Changing a minibinder against a DUF4440 protein

The target is a DUF4440 domain-containing protein from Alphaproteobacteria.

Target sequence: MAKTRPHSDTELLNALLECEARVWQALQTGDSAADAALLSADFLGVYPDGFAGREDHVAQISAGASIDRYEITDAKVRAMGQDHGLLSYRALYSRCGKEVEEVMYVSSIWQRSDAGWVNTFSQDTPALGPERETN

Starting binder sequence: SEGLSPEGREEALAEARRRQRLAAELRARVQAHAARYGLTSPEDRGLLRGVYFKLEGTEGRGERRALLEEVLERRPDASEKFRAVVRAMLEDL

This is the structural model for those sequences.
Amino acid sequence: MAKTRPHSDTELLNALLECEARVWQALQTGDSAADAALLSADFLGVYPDGFAGREDHVAQISAGASIDRYEITDAKVRAMGQDHGLLSYRALYSRCGKEVEEVMYVSSIWQRSDAGWVNTFSQDTPALGPERETN
Amino acid sequence: SEGLSPEGREEALAEARRRQRLAAELRARVQAHAARYGLTSPEDRGLLRGVYFKLEGTEGRGERRALLEEVLERRPDASEKFRAVVRAMLEDL
């Protein structure tokens, strides 16, 4: 995965987008083990219903998948020193079994590890704007 | 927002605010049940978070019932406190 330091913001963006997509894919399939493997032991999630740790995050899909479809757009990255990156993006998604599409803005912090990247922080900001039109 | 008329933008904002209010009301009811049954473990809280996330996207009473019943069927091993909260939510329907 991220065995070497990315040369540019573009390389960092691509690396973190790949990592973020794996979290979304775990949510799509209800794969608690895949989700747990992507989160640090001290993970902090900040959501409209409050804070969630790693155990909370993993448990939320243990009764089944939560996401049906997702699309990440408008992604931005900021290197945070040598070992962390902030990924922020717009998510268009639908909940499992639902046709309604929703929009939120997500910020995630990823940290380098020996095995790749681990997610240490995520925050969801529900969008208040139009949800039917993209592009 | 690009591509929407002022009227379309206002309609979308009103719908978003309506859904936000309904989600807040659902959260309050769910939190009241969680407090009543002493639901404090991270696993129980995570499971409950997943349940109300699905309920937020579900408008029909029958669909909500089926969802909550499926949770109980999929997790017979969940804590008695969690299962009691789900049953209380079923009674709220």

Every structure and every verdict on binding here comes from a prediction, not a measurement.

The first mutant makes two changes in the binder's first helix, R27I and R29E. R27 rests against the target's D49, while R29 has no lasting contact with the target. The mutant is a better predicted binder than the start and becomes the incumbent, the design on which further changes are made. I27 lies against both P48 and D49 of the target, and E29 still has no partner. Elsewhere, the backbone of binder K54 gains a hydrogen bond to target K98, and binder R74 reaches target A63. A nonpolar isoleucine plausibly suits the proline ring, though the effects of the two changes cannot be separated.

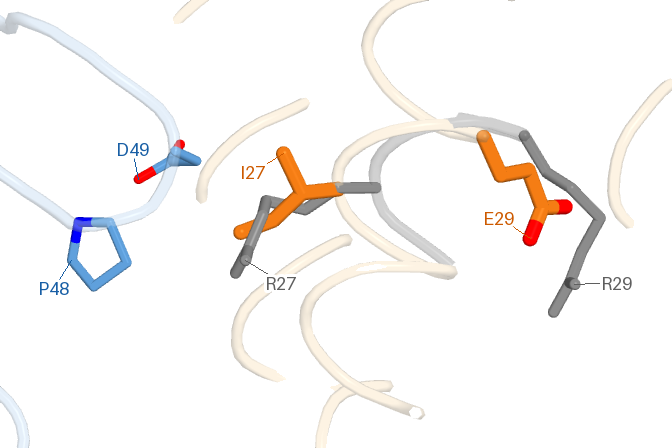
R27I and R29E are shown with target P48 and D49, with old side chains in gray, new ones in orange and target residues in blue. The close-ups each come from a single predicted structure, whose polar contacts are dashed; only those that persist from model to model count as bonds in the text.

E56P changes a glutamate in the binder's second helix that leans on the target's R95 and forms a salt bridge with it. This is predicted to weaken binding greatly, and no reliable bound arrangement emerges. Proline lacks the backbone hydrogen that helps hold a helix together, so it may distort this stretch as well as deprive the arginine of a polar neighbor.

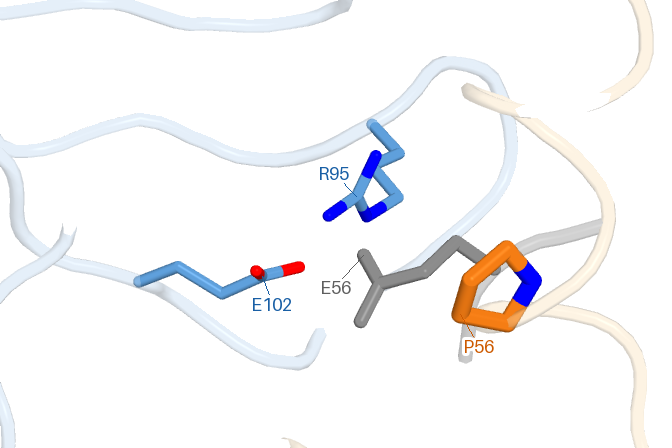
E56P is shown with target R95 and E102.

Binder L47, also in the second helix, only grazes the target's A59, S62 and A63. With L47H the modelled interface deteriorates, and the leucine stays. The histidine sits against target A59 and hydrogen bonds to S62, and binder A16 meets target L128, but binder T58 loses its hydrogen bond to target K98. These contacts do not readily explain the decline.

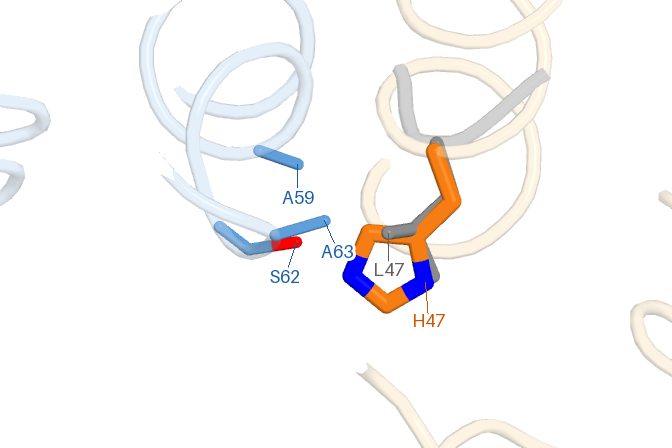
L47H is shown with target A59, S62 and A63.

F53R replaces a binder phenylalanine that nestles against the target's S66, I67 and R95, with a backbone hydrogen bond to R95. The mutant is a far poorer predicted binder and cannot be placed on the target with confidence. Arginine probably fails to replace the ring's nonpolar contact with I67, and it brings a positive charge close to that of R95.

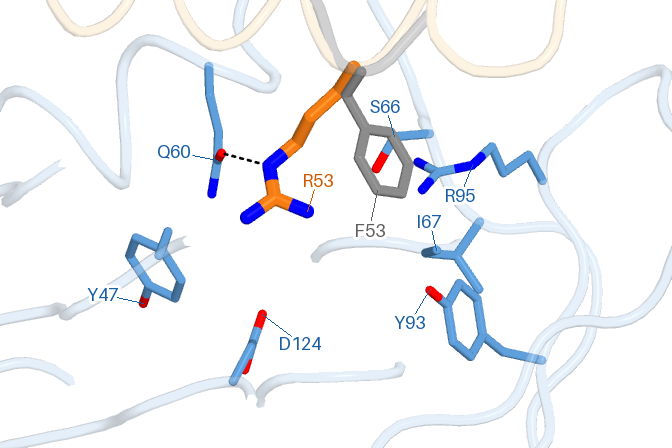
F53R is shown among target residues including Y47, S66, I67, Y93 and R95.

Next door in the binder, Y52 lies against the target's D49, a loop aspartate. Y52R is expected to enhance affinity, and it joins R27I and R29E in the incumbent. The arginine keeps the contact and adds a salt bridge, while binder Q31 gains a hydrogen bond to the same aspartate's backbone. The contacts picked up earlier by binder K54 and R74 disappear. The likely gain is charge pairing, which a neutral tyrosine cannot offer.

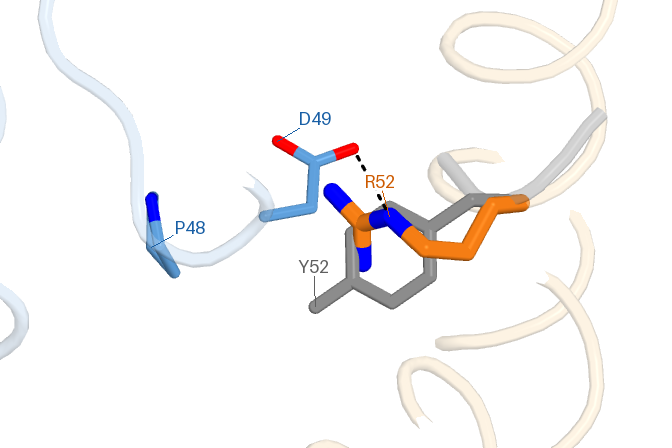
Y52R is shown with target P48 and D49.

Another mutant combines A16H in the first helix with G50A in the second. Binder A16 just brushes the target's L128 and G129, and binder G50 scarcely reaches target Q60. The modelled interface improves, and both changes are carried forward. H16 fits against target A127 and L128 and hydrogen bonds to the backbone of A127, while A50 settles on target Q60. Binder R49 loses some close contact with target D49, as does binder R75 with target A63. Both larger side chains may fill spare room, and alanine generally steadies a helix better than glycine, but neither change can take the credit alone.

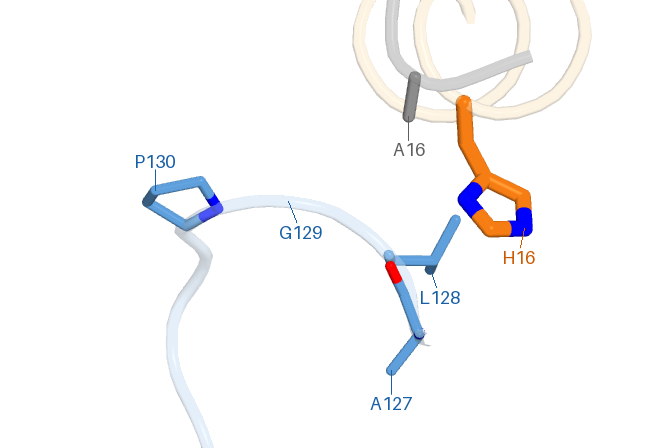
A16H is shown with target A127, L128, G129 and P130.

G46I and E56R come together in the second helix. Binder G46 lightly touches the target's D56, A59 and Q60, and binder E56 has its salt bridge to target R95. The pair is expected to reduce affinity sharply, leaving no trustworthy model of the complex. Isoleucine may be too bulky for the space beside the target's helix, and the new arginine may repel R95. Either could be responsible.

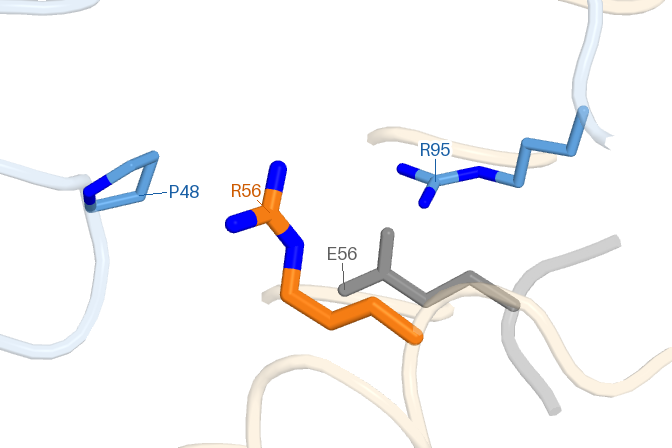
E56R is shown with target P48 and R95.

Q31E and P42S alter one position in each of those binder helices. Q31 hydrogen bonds to the backbone of target D49, and P42 rests on target E55 and D56. The result is a poorer predicted binder, so the incumbent stands. E31 loses the hydrogen bond and hardly meets the aspartate, while S42 stays on target E55 and hydrogen bonds to D56. Target K98 now bonds to binder K54 and T58 instead of G57. A negative charge beside target D49 is a plausible cost, although this mutant by itself cannot assign the blame.

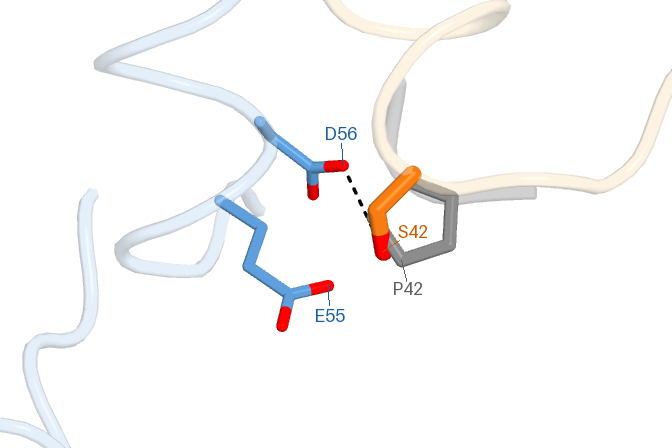
P42S is shown with target E55 and D56.

Q31H puts a histidine in place of the binder glutamine that bonds to the backbone of target D49. Predicted binding is about the same, and the incumbent keeps its glutamine. Histidine preserves the hydrogen bond and also lies against the aspartate, which suggests that another hydrogen bond donor can do this job.

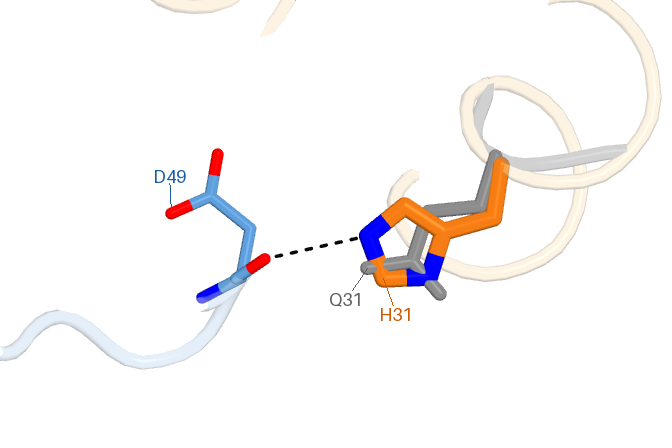
Q31H is shown with target D49.

E56Q takes the charge off the binder glutamate that pairs with target R95, while keeping nearly the same shape. Expected affinity hardly moves, and the change is not adopted. The glutamine still rests against R95, without a salt bridge. Apparently the charge is dispensable when a similar polar side chain takes its place.

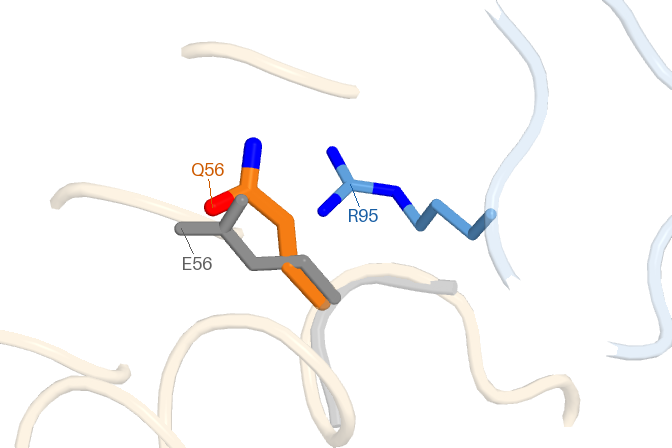
E56Q is shown with target R95.

E56Y swaps the same partner of target R95 for a large aromatic residue. This is predicted to weaken binding. The tyrosine contacts target R95 and E102, and binder K54 gains contacts with target A63, A65 and K98. However, binder H16 no longer lies against target A127, and binder Q31 and G57 lose their hydrogen bonds to the target. The ring may be accommodated only through a shift that costs contacts elsewhere.

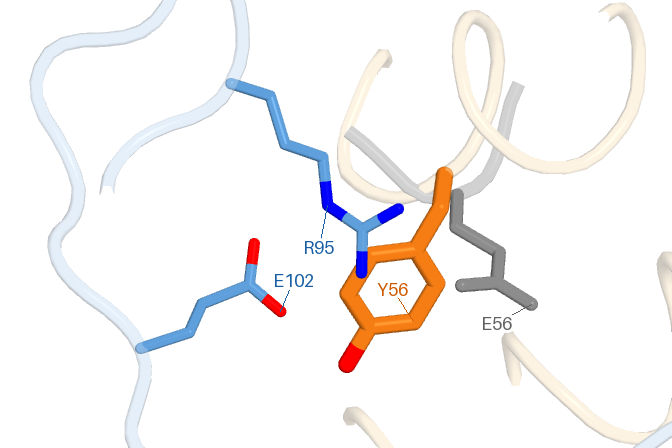
E56Y is shown with target R95 and E102.

F53L and K54M change two neighbors in the binder. F53 sits against target S66, I67 and R95, whereas K54 only skims target A65 in the incumbent. The modelled interface deteriorates badly, with no dependable placement of the binder. Together with F53R, this hints that the site prefers an aromatic ring even to another nonpolar side chain, but K54M may contribute to the loss.

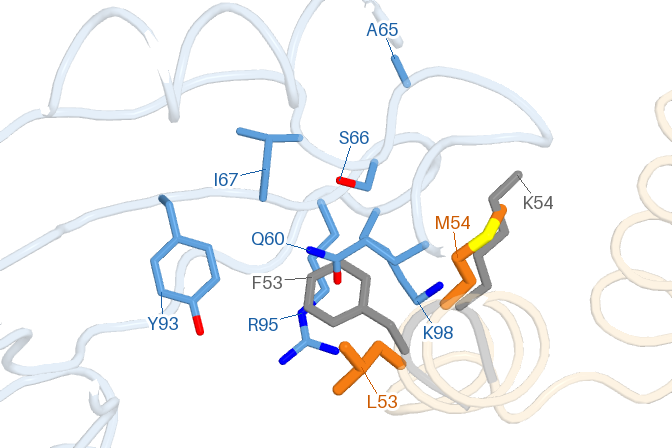
F53L and K54M are shown with target residues including A65, S66, I67, R95 and K98.

R49M and R52L replace both binder arginines that form salt bridges with target D49. R49 also lies along target Y47 and Q60. This mutant is a much poorer predicted binder, and its position on the target is uncertain. Methionine and leucine offer the aspartate no opposite charge, which is the likely problem, though the share of each change is unknown.

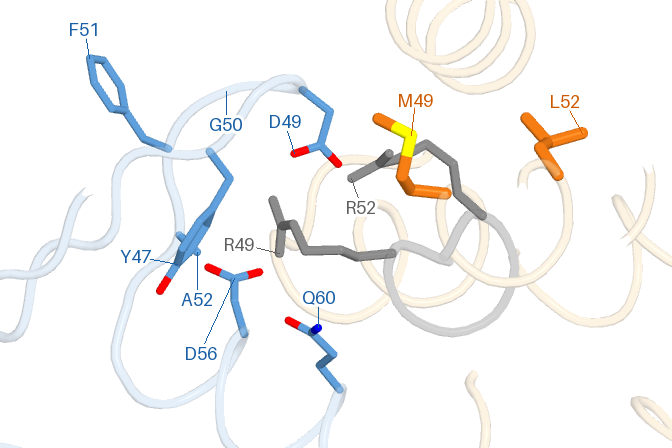
R49M and R52L are laid onto the incumbent's pose, with target residues including Y47, D49 and Q60.

Q31R is paired with P42S, changing the binder's hydrogen bond donor to the backbone of target D49 and the proline on target E55 and D56. The modelled interface is about as good as before, and neither change is kept. R31 maintains the backbone bond, while S42 touches both acidic residues and hydrogen bonds to target D56. The earlier Q31E and P42S mutant differs only at position 31, which points to its glutamate as the liability. Glutamine, histidine and arginine can all donate a hydrogen bond, and a charged glutamate cannot.

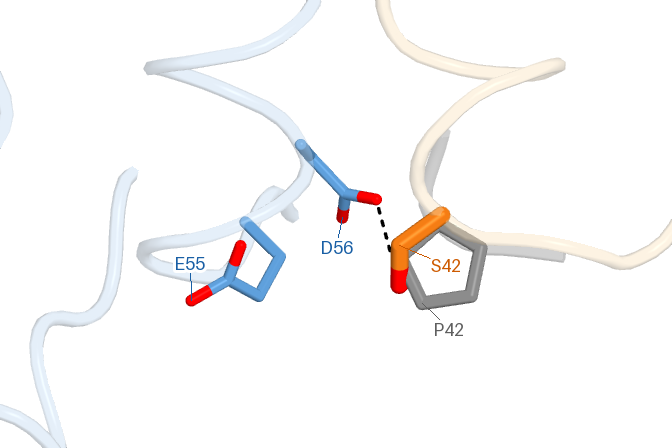
P42S, from the mutant that also carries Q31R, is shown with target E55 and D56.

E56L puts a branched, nonpolar side chain where the binder's glutamate pairs with target R95. A large drop in affinity is expected. The leucine makes only glancing contact with R95, binder I27 comes away from target P48 and D49, and binder H16 stops resting on target A127. New hydrogen bonds, from H16 to the backbone of target L128 and from binder R49 to target Q60, do not compensate. Since glutamine is tolerated here, lost polarity or an awkward shape is a likelier cause than lost charge.

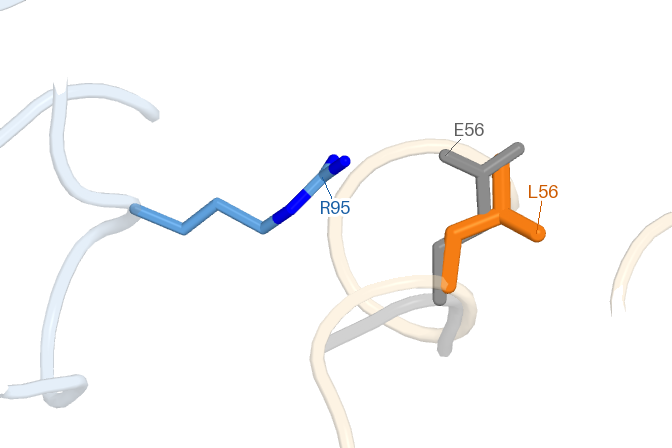
E56L is shown with target R95.

P42S now appears alone, replacing the binder proline that lies on target E55 and D56. Predicted binding is essentially unchanged, and the proline stays. Serine touches the same two residues, so either small side chain seems adequate. This strengthens the case that Q31E accounts for the decline in the earlier pair.

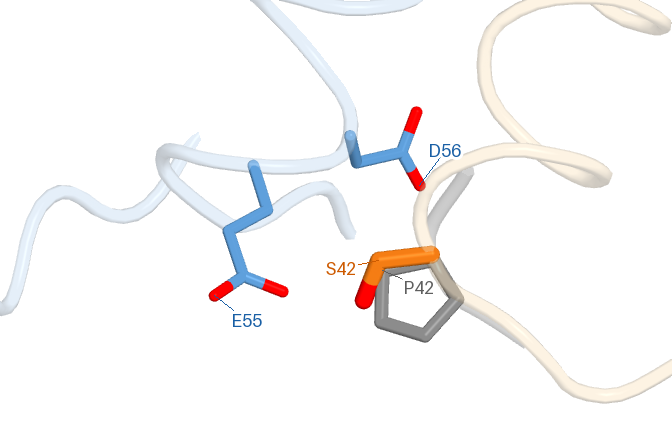
P42S alone is shown with target E55 and D56.

R49V shortens the binder side chain that spans target Y47 and Q60 and forms a salt bridge with target D49. It is predicted to weaken binding severely, and the model finds no convincing way to seat the binder. The binder's R52 is still present, so it evidently cannot cover for the loss. Valine probably lacks both the reach and the charge that this position needs.

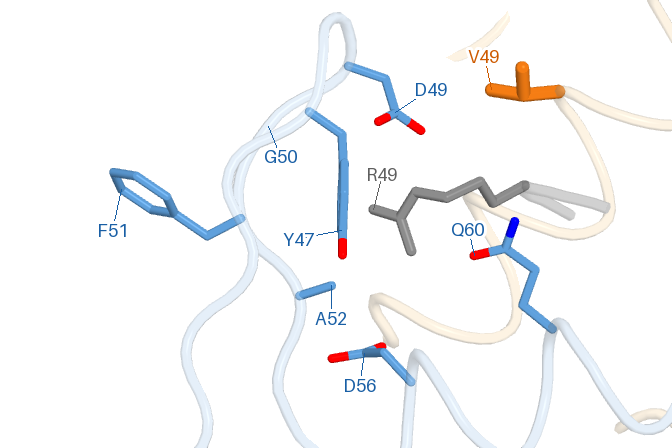
R49V is laid onto the incumbent's pose, with target residues including Y47, D49 and Q60.

H16R and G46N change the binder histidine that holds target A127 and L128 and the glycine that brushes target D56, A59 and Q60. The mutant is a far poorer predicted binder, with no reliable complex to inspect. Arginine may fit the target's loop less well than histidine, or asparagine may crowd the target's helix. Both mutants that enlarge binder G46 fare badly, but each carries a second change, so crowding remains a suspicion.

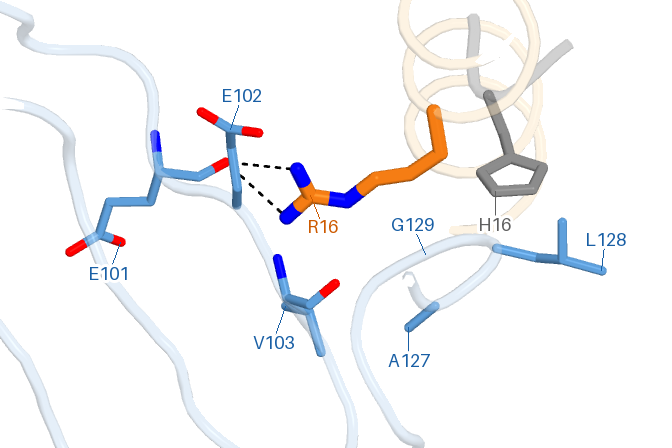
H16R is shown with target residues including E102, A127, L128 and G129.

The best design overall carries A16H, R27I, R29E, G50A and Y52R, and it is a far better predicted binder than the start, with a confidently modelled interface.

Final binder sequence: SEGLSPEGREEALAEHRRRQRLAAELIAEVQAHAARYGLTSPEDRGLLRAVRFKLEGTEGRGERRALLEEVLERRPDASEKFRAVVRAMLEDL

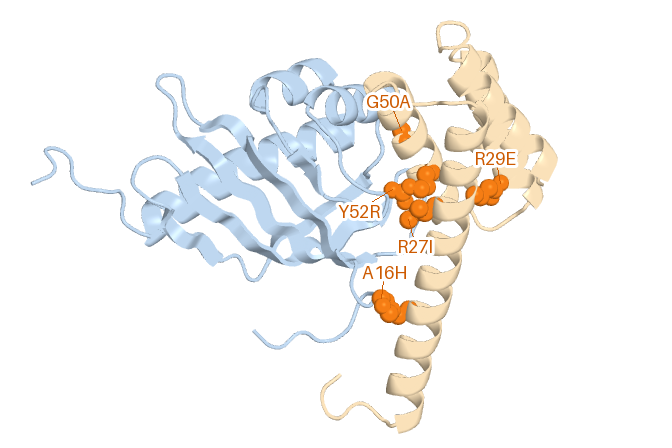
The whole final complex is shown with the target in pale blue, the binder in pale orange and the side chains that differ from the start as orange spheres.

The predictions favor a binder that meets the target's D49 with positive charge and hydrogen bond donors. That means arginines at binder positions 49 and 52, and glutamine, histidine or arginine at 31 to reach the aspartate's backbone. They also favor phenylalanine at binder position 53, against target S66, I67 and R95, with glutamate or glutamine at 56 beside that arginine.

Around this core, the favored design has H16 on the target's A127 and L128, I27 on the target's P48, and A50 on the target's Q60, although each arrives as half of a pair. Binder R45 forms a salt bridge with target D56 but is never varied, and binder position 42 accepts proline or serine.

On the binder, the predictions argue against nonpolar replacements for R49, arginine at 53, glutamate at 31, histidine at 47, and proline, leucine or tyrosine at 56. With less certainty, they favor keeping glycine at 46 and avoiding leucine at 53 and arginine at 56.